The chemical problem at this site is that charged and greasy surfaces sit side by side. On ribonuclease P protein component 2 from Methanococcus maripaludis, lysines and arginines mingle with leucines, a tryptophan and an aspartate across a β-sheet, neighbouring helices and the N-terminal segment. A binder has to cover nonpolar surface without paying too much for stripping water from the charges.

Target sequence: MLKTLPPTLREKKRYVALEIIFEEELFQKDVIAIVRNALMNYSGVLGCSRTNPWLIDYNHPYGILRISREEVNNLRSSLSLTNEHRKKPINIHIIGISNSVKHVREKFLHVPHEPYYKVIQKLKKKGPKK

The starting design, a helical minibinder of 71 residues: GRKELLKAAYIMYEIYMEVGSIRYLYNMLIYFLKKDPEYEGILKEAEYYYKIKGPYEFLEYFFDLIDYLAQ

The two are predicted to dock like this:
Amino acid sequence: MLKTLPPTLREKKRYVALEIIFEEELFQKDVIAIVRNALMNYSGVLGCSRTNPWLIDYNHPYGILRISREEVNNLRSSLSLTNEHRKKPINIHIIGISNSVKHVREKFLHVPHEPYYKVIQKLKKKGPKK
Amino acid sequence: GRKELLKAAYIMYEIYMEVGSIRYLYNMLIYFLKKDPEYEGILKEAEYYYKIKGPYEFLEYFFDLIDYLAQ
Repeated sequence: MLKTLPPTLREKKRYVALEIIFEEELFQKDVIAIVRNALMNYSGVLGCSRTNPWLIDYNHPYGILRISREEVNNLRSSLSLTNEHRKKPINIHIIGISNSVKHVREKFLHVPHEPYYKVIQKLKKKGPKK
Repeated sequence: GRKELLKAAYIMYEIYMEVGSIRYLYNMLIYFLKKDPEYEGILKEAEYYYKIKGPYEFLEYFFDLIDYLAQ
């Protein structure tokens, strides 16, 4: 019989707010692949496995990555060494780190998930303005 | 059981990466959990996080669940 999750097991991870600078829009599948490749290139299969990265949410250019608590520095190094994607420049910045998704969103990401109609409304207001 | 839920959770995650909808992920998980009384505790906990705490708290729970099942 499966039991509910014990609370103490929920304290062993970190949520990392990311900002990704890239010339094209990236999607969730792109981002998790880039992060895993960065970890593999820096610290190999074992380092990537220990980091245990899971992309929680991504709305370009912002995302939330979940990792093992002990592997924050491995992530920092891996991302800092990653400067190319599809032969184009990429920069991946860590904006903030917390033990809760709510805190990451509230303290470091003030850019909500914007539904499509809101993005379109913003573009109409800005326009090309030449 | 444990193995079956873990395998299903990995598949649900892959779908979530394509779809981007937390509600859709929640619905997939609840549908799977309802098939077997073995999952009743997890079902109630998942419903609590989604309905009472909120979608992002449910996401935290979902990944905590995966880590727990993978131990």

The structures and binding outcomes here are all computed, with no measurements behind them. A script picks the binder mutations, and each candidate is built on and compared with the best design so far, the baseline.

## Candidate 1: Ala9Val, Phe63Leu

With Ala9Val and Phe63Leu, predicted affinity improves over the starting design, and the pair becomes the baseline. Position 9 in helix 1 makes no stable target contact before or after. In helix 4, Leu63 rests against target Trp54, Ile56 and Arg66 as phenylalanine does, though without the backbone hydrogen bond to Arg66. Leucine may fit more comfortably, but neither mutation is tested alone.

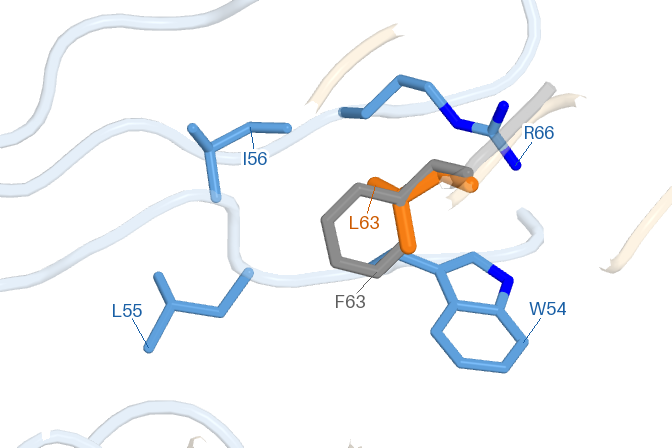
Phe63Leu, with the old side chain gray, the new one orange, and target Trp54, Leu55, Ile56 and Arg66 blue. In every panel, a dashed line is a polar contact in that particular model; the description keeps to bonds found in a majority of the models.

## Candidate 2: Val9Ser, Ile22Pro, Lys44Arg, Leu63Phe

This variant has lower computed affinity than the baseline and is dropped. Phe63 regains its backbone hydrogen bond to target Arg66, while the other positions make no lasting target contact. Serine and especially proline are poor helix formers, so the cost could lie in the binder's own fold.

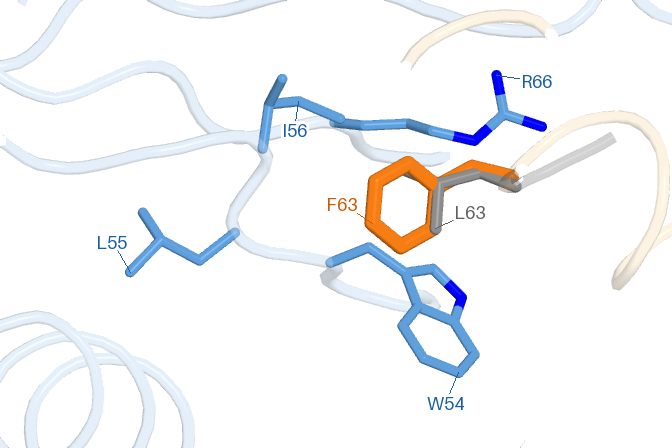
Leu63Phe beside target Trp54, Leu55, Ile56 and Arg66.

## Candidate 3: Arg2Trp, Leu59Asp, Leu63Asn, Tyr68Phe

With these mutations, the binder is expected to bind far less avidly, so the baseline stays. The variant cannot be placed reliably on the target. In the baseline, binder Leu59 and Leu63 both cover target Ile56, and making them polar plausibly spoils that patch. Changes at Tyr68, against target Leu5 and Pro6, or at the peripheral Arg2 may also contribute.

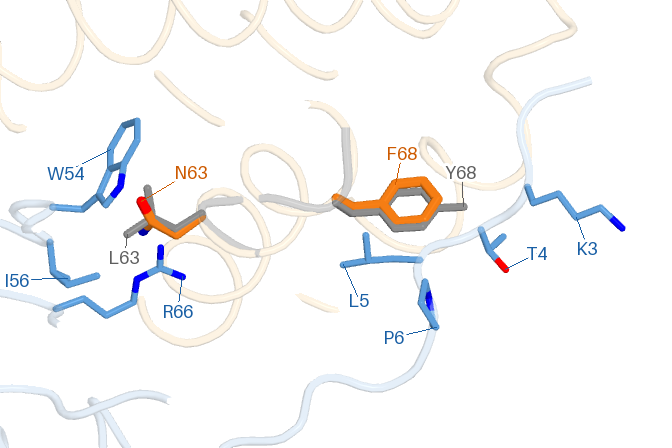
Tyr68Phe and Leu63Asn laid onto the baseline pose, near target Leu5, Pro6, Trp54, Ile56 and Arg66.

## Candidate 4: Leu59Lys, Asp64Tyr

According to the prediction, this pair binds far worse than the baseline, and it is discarded. Lysine puts a charge where binder Leu59 meets target Ile56, and tyrosine cannot reproduce the salt bridge from binder Asp64 to target Arg66. Either could hurt, but the modelled complex is too uncertain to show new contacts.

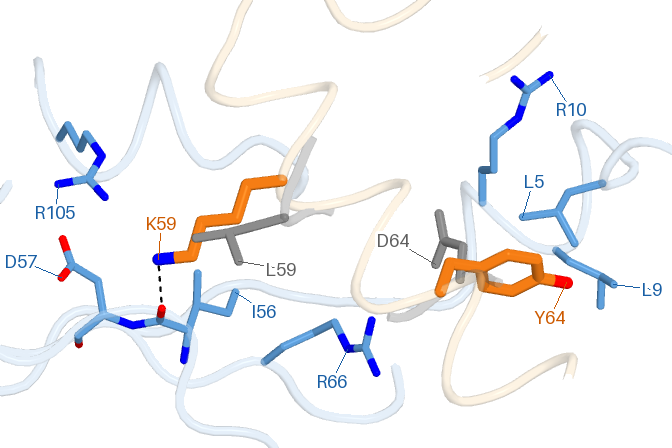
Asp64Tyr and Leu59Lys with target Leu9, Arg10, Ile56, Asp57 and Arg66.

## Candidate 5: Met17Phe, Glu60Phe

Predicted affinity is greatly diminished with these phenylalanines, and neither is kept. In the baseline, Met17 lies against target Gln28 and Leu55, while Glu60 contacts target Tyr15 and hydrogen-bonds to the Val101 backbone. No trustworthy pose emerges. Rigid rings may crowd these spots, and phenylalanine lacks glutamate's hydrogen-bonding group.

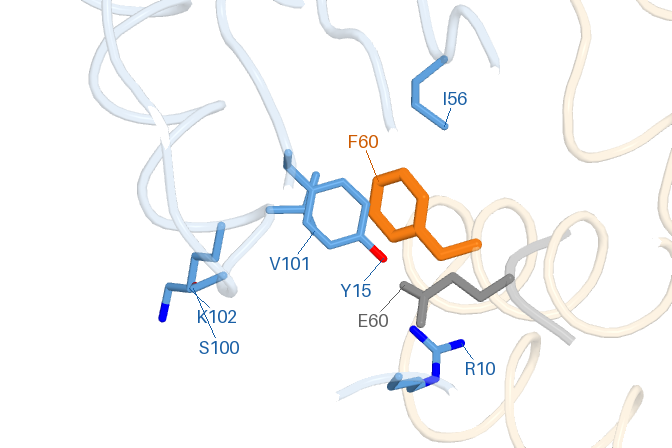
Glu60Phe among target Arg10, Tyr15, Ile56 and Val101.

## Candidate 6: Tyr13Asn

The Tyr13Asn variant has much lower modelled affinity than the baseline, so tyrosine stays. From helix 1, Tyr13 leans on target Trp54 and hydrogen-bonds to the backbone of target Leu55. Asparagine still touches Trp54 but loses that bond, and binder Tyr16, Glu18 and Tyr56 lose contacts too. Tyrosine's reach seems to matter, since its ring can pack while carrying a hydroxyl out to the strand.

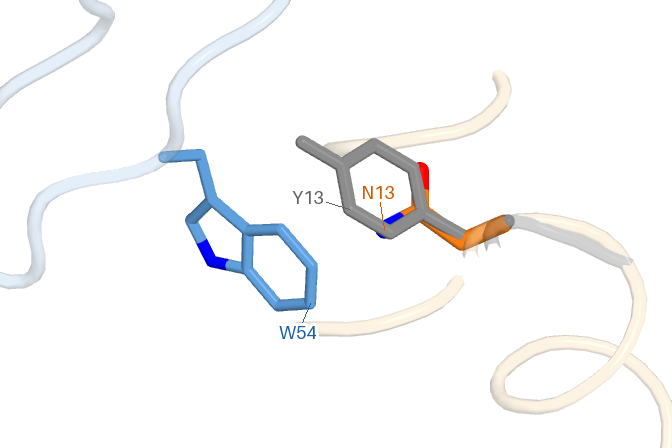
Tyr13Asn at target Trp54, with the old binder laid onto the new pose.

## Candidate 7: Tyr56His, Glu60Asp, Leu63Ile, Leu65Met

With this helix 4 set, the binder is predicted to hold the target much less tightly, and the baseline stands. His56 keeps hydrogen bonds to target Asp57 and Arg105, and Asp60 gains a salt bridge to target Arg66. However, the mutated positions stop packing against target Ile56 and Val101, and Met65 only grazes target Leu5. Lost nonpolar contact probably outweighs the polar gains.

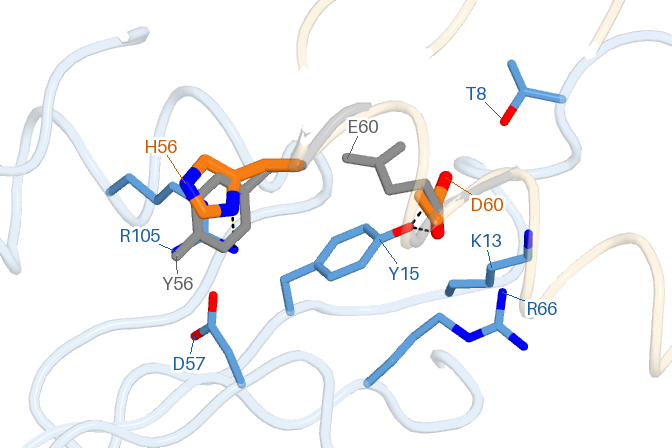
Tyr56His and Glu60Asp near target Tyr15, Asp57, Arg66 and Arg105, with the old binder laid onto the new pose.

## Candidate 8: Leu65Lys

The prediction has Leu65Lys binding far worse than the baseline, so it is set aside. Leucine in helix 4 packs against target Leu5, whereas lysine hydrogen-bonds to the backbone of target Lys3. That looks like a poor trade, giving up a hydrophobic contact and bringing positive charge toward an already basic segment.

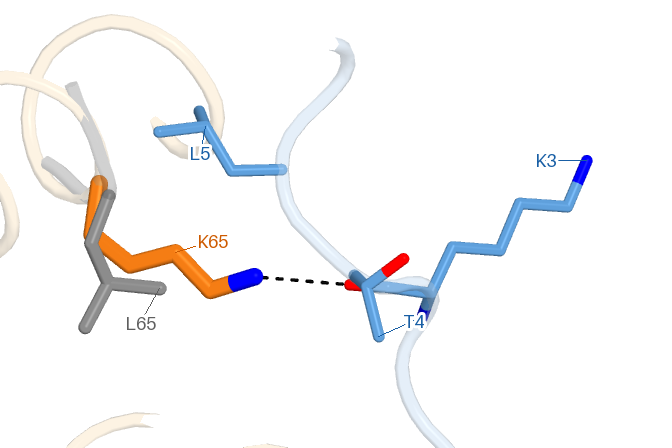
Leu65Lys beside target Lys3, Thr4 and Leu5.

## Candidate 9: Tyr16Asn, Glu38Leu

Computed affinity falls steeply from the baseline with this pair, which is not carried forward. Binder Tyr16 hydrogen-bonds to target Gln28 and the Ile56 backbone, while Asn16 holds no consistent contact. In the binder loop, Leu38 still touches target Met1 and Leu2 but loses a backbone hydrogen bond to the latter. Either loss could be responsible.

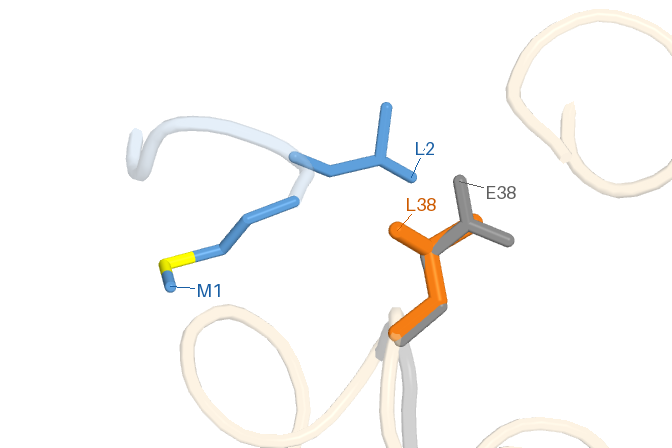
Glu38Leu by target Met1 and Leu2, with the old binder laid onto the new pose.

## Candidate 10: Asp64Leu

The Asp64Leu variant has higher predicted affinity and becomes the baseline. This helix 4 position gives up its salt bridge to target Arg66 and instead packs against target Leu9, Arg10 and Lys13. Binder Glu60 also gains a salt bridge to Arg10. Arginine and lysine have long hydrocarbon stems, and covering those along with a leucine may be worth more than the original ion pair.

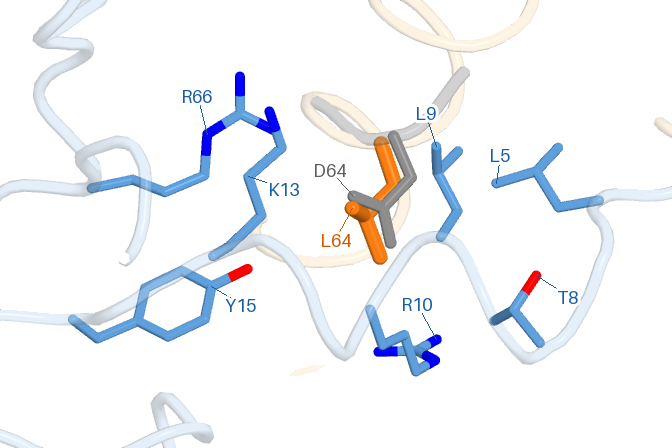
Asp64Leu among target Leu9, Arg10, Lys13 and Arg66.

## Candidate 11: Tyr16Gln

With Tyr16Gln, the binder is expected to bind far less avidly, so Tyr16 remains. Glutamine preserves the hydrogen bond from the binder's backbone to target Gln28, but the side-chain bonds to Gln28 and the target Ile56 backbone disappear. Being polar is apparently not enough here without tyrosine's length and shape.

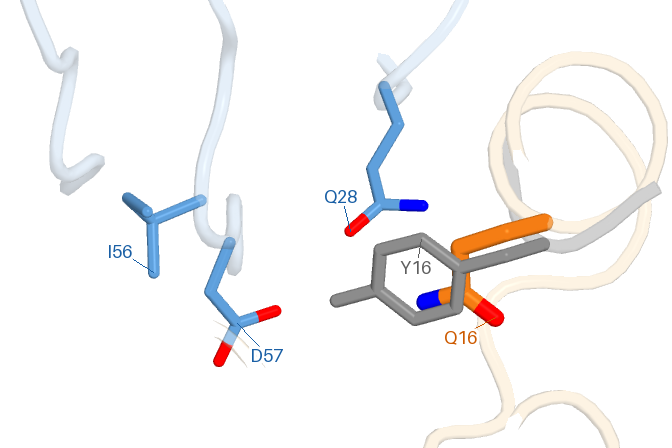
Tyr16Gln with target Gln28, Ile56 and Asp57.

## Candidate 12: Glu18Lys

According to the prediction, Glu18Lys binds worse than the baseline, and it is dropped. Glutamate in helix 1 lies against target Lys29, which the new lysine hardly reaches. The simplest reading is that a favourable pairing of charges has become a repulsive one.

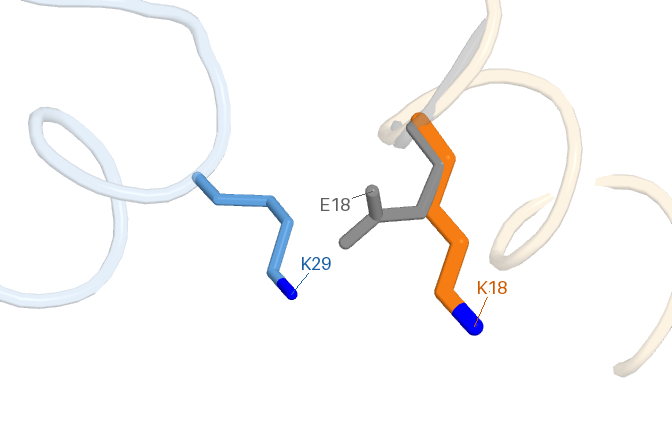
Glu18Lys opposite target Lys29.

## Candidate 13: Arg2Lys, Gly41Asp, Glu45Leu, Tyr56Asp

Modelled affinity improves with this set, and all four mutations enter the baseline. Lys2 lets go of target Leu2, but in helix 3 Leu45 now covers target Leu2 and Thr4, and Asp41 meets target Lys3. Binder Asp56 forms a salt bridge with target Arg105 and contacts Val101 and Lys102, although it trades a hydrogen bond to target Asp57 for a close approach of like charges. Acids near basic residues and leucine against leucine make chemical sense, but the credit cannot be divided.

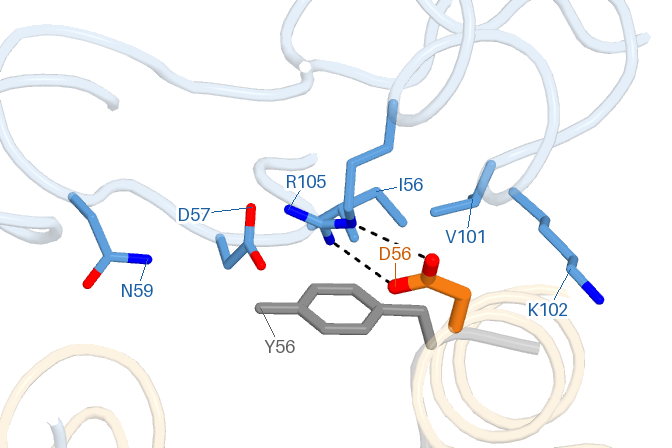
Tyr56Asp among target Asp57, Val101, Lys102 and Arg105.

## Candidate 14: Glu57Gln

For the Glu57Gln variant, computed affinity is lower than the baseline's, so glutamate stays. Either side chain at this helix 4 position only brushes target Lys102, and the contacts do not explain the drop. Weaker long-range attraction to a basic surface is one possibility.

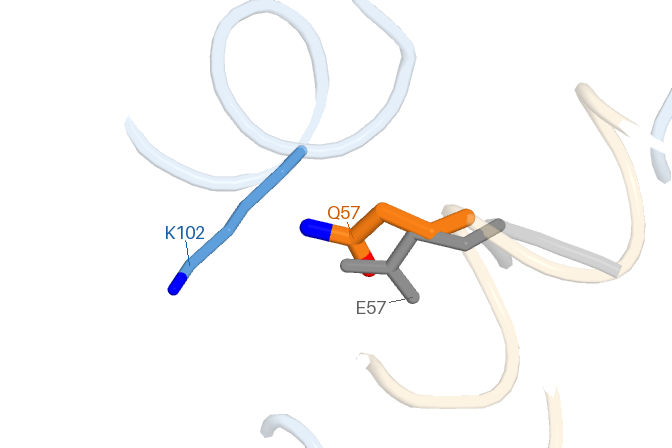
Glu57Gln near target Lys102.

## Candidate 15: Leu45His, Tyr61Ile, Leu63Arg, Ile66Phe

With these mutations, predicted binding is far weaker, and none is kept. The variant has no dependable pose. All four alter packing residues: binder Leu45 and Tyr61 hold the target's N-terminal segment, while Leu63 and Ile66 meet target Trp54. Arginine at 63, facing target Arg66, is a reasonable suspect, though it is not tested alone.

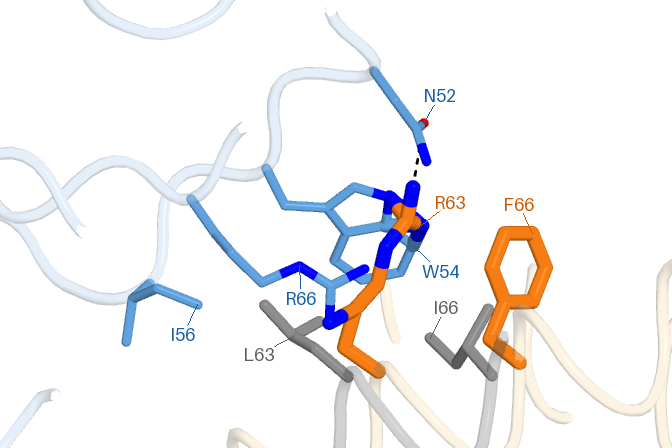
Leu63Arg and Ile66Phe with target Asn52, Trp54, Ile56 and Arg66.

## Candidate 16: Tyr16Trp, Met17Val, Asp41Glu, Leu59Arg

This candidate is predicted to bind much worse than the baseline and is discarded. Trp16 packs broadly but loses tyrosine's hydrogen bond to the target Ile56 backbone. Val17 no longer reaches target Leu55, and Glu41 only skims target Lys3. Arg59 gains a hydrogen bond to that Ile56 backbone and a salt bridge to target Asp57, yet also approaches the positive target Arg105. The new contacts apparently fail to repay the losses and the repulsion.

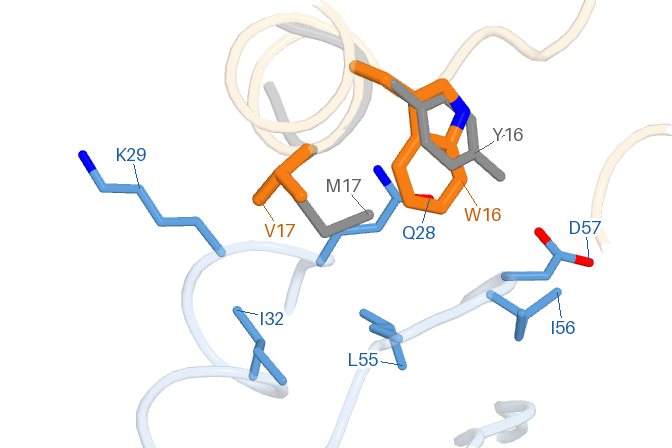
Tyr16Trp and Met17Val beside target Gln28, Lys29, Leu55, Ile56 and Asp57.

## Candidate 17: Leu64Asp

Predicted affinity is sharply diminished by Leu64Asp, so leucine stays in the baseline. Aspartate does not recover its earlier salt bridge to target Arg66. Instead the binder shifts, position 64 leaves target Leu9, Arg10 and Lys13 for Tyr116, and binder Glu18 loses target Lys29. Together with candidate 10, this supports a preference for leucine's nonpolar packing here.

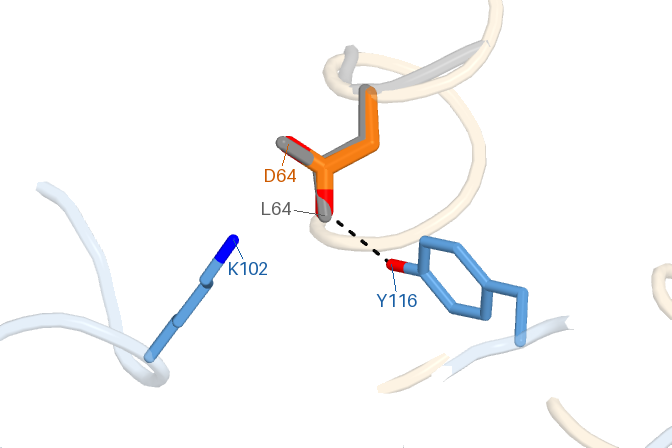
Leu64Asp with target Lys102 and Tyr116, the old binder laid onto the new pose.

## Candidate 18: Tyr16Asn, Leu64Gln

This variant has far lower modelled affinity than the baseline and is dropped. Its placement is too uncertain to read contacts from. It removes both the tyrosine that bonds to the target Ile56 backbone and the leucine that covers target Leu9, Arg10 and Lys13. The result agrees with the single polar replacements in candidates 11 and 17.

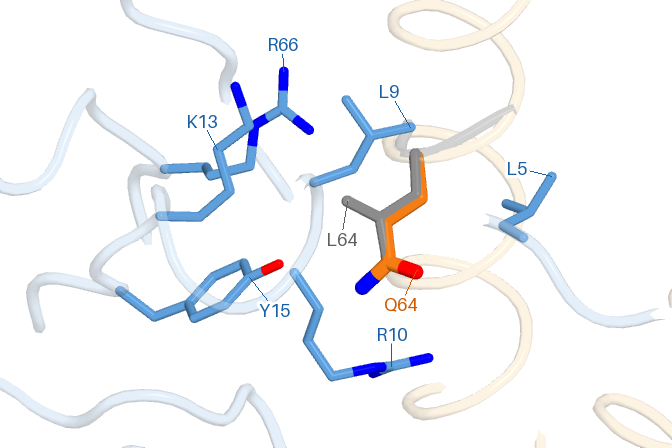
Leu64Gln laid onto the baseline pose, near target Leu9, Arg10, Lys13 and Arg66.

## What the predictions favor

The best design is candidate 13, with far better predicted binding than the start and a confidently modelled interface. It carries Arg2Lys, Ala9Val, Gly41Asp, Glu45Leu, Tyr56Asp, Phe63Leu and Asp64Leu.

Final sequence: GKKELLKAVYIMYEIYMEVGSIRYLYNMLIYFLKKDPEYEDILKLAEYYYKIKGPDEFLEYFLLLIDYLAQ

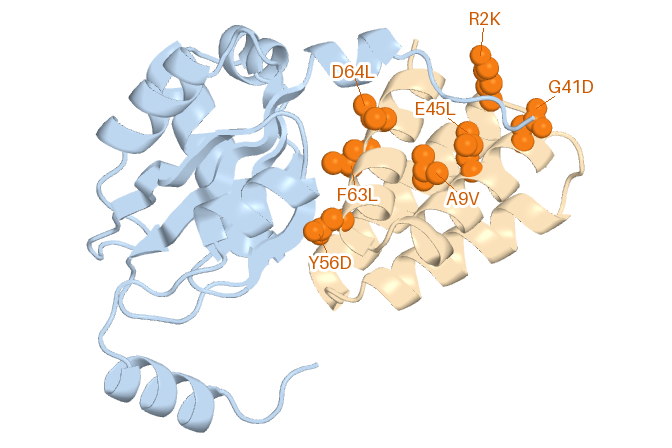
The final complex, with the target pale blue, the binder pale orange and side chains that differ from the start as orange spheres.

In helix 1, the predictions favor tyrosines at binder positions 13 and 16, which reach the backbone of target Leu55 and Ile56. In helix 4, they favor leucine at 64, against target Leu9, Arg10 and Lys13, and leucine over lysine at 65. Single mutations support each of these preferences.

The evidence for the remaining packing is less direct, coming from contacts and combined mutations. Binder Tyr10, Met17, Leu59, Leu63 and Ile66 cover the target strand from Trp54 to Ile56, while binder Leu45, Tyr61 and Tyr68 hold the N-terminal segment. These positions appear to need nonpolar or aromatic side chains of about their present size.

Around that core, the predictions favor acids: binder Glu18 pairs with target Lys29, Asp56 with Arg105, Glu60 with Arg10, and Asp67 with Lys13 and Arg66. Even the marginal binder Glu57 is preferred to glutamine. They disfavor shortening the helix 1 tyrosines, making the packing leucines polar, and adding positive charge near the target's lysines and arginines. A nearby basic residue does not always call for an acid, however, as position 64 shows.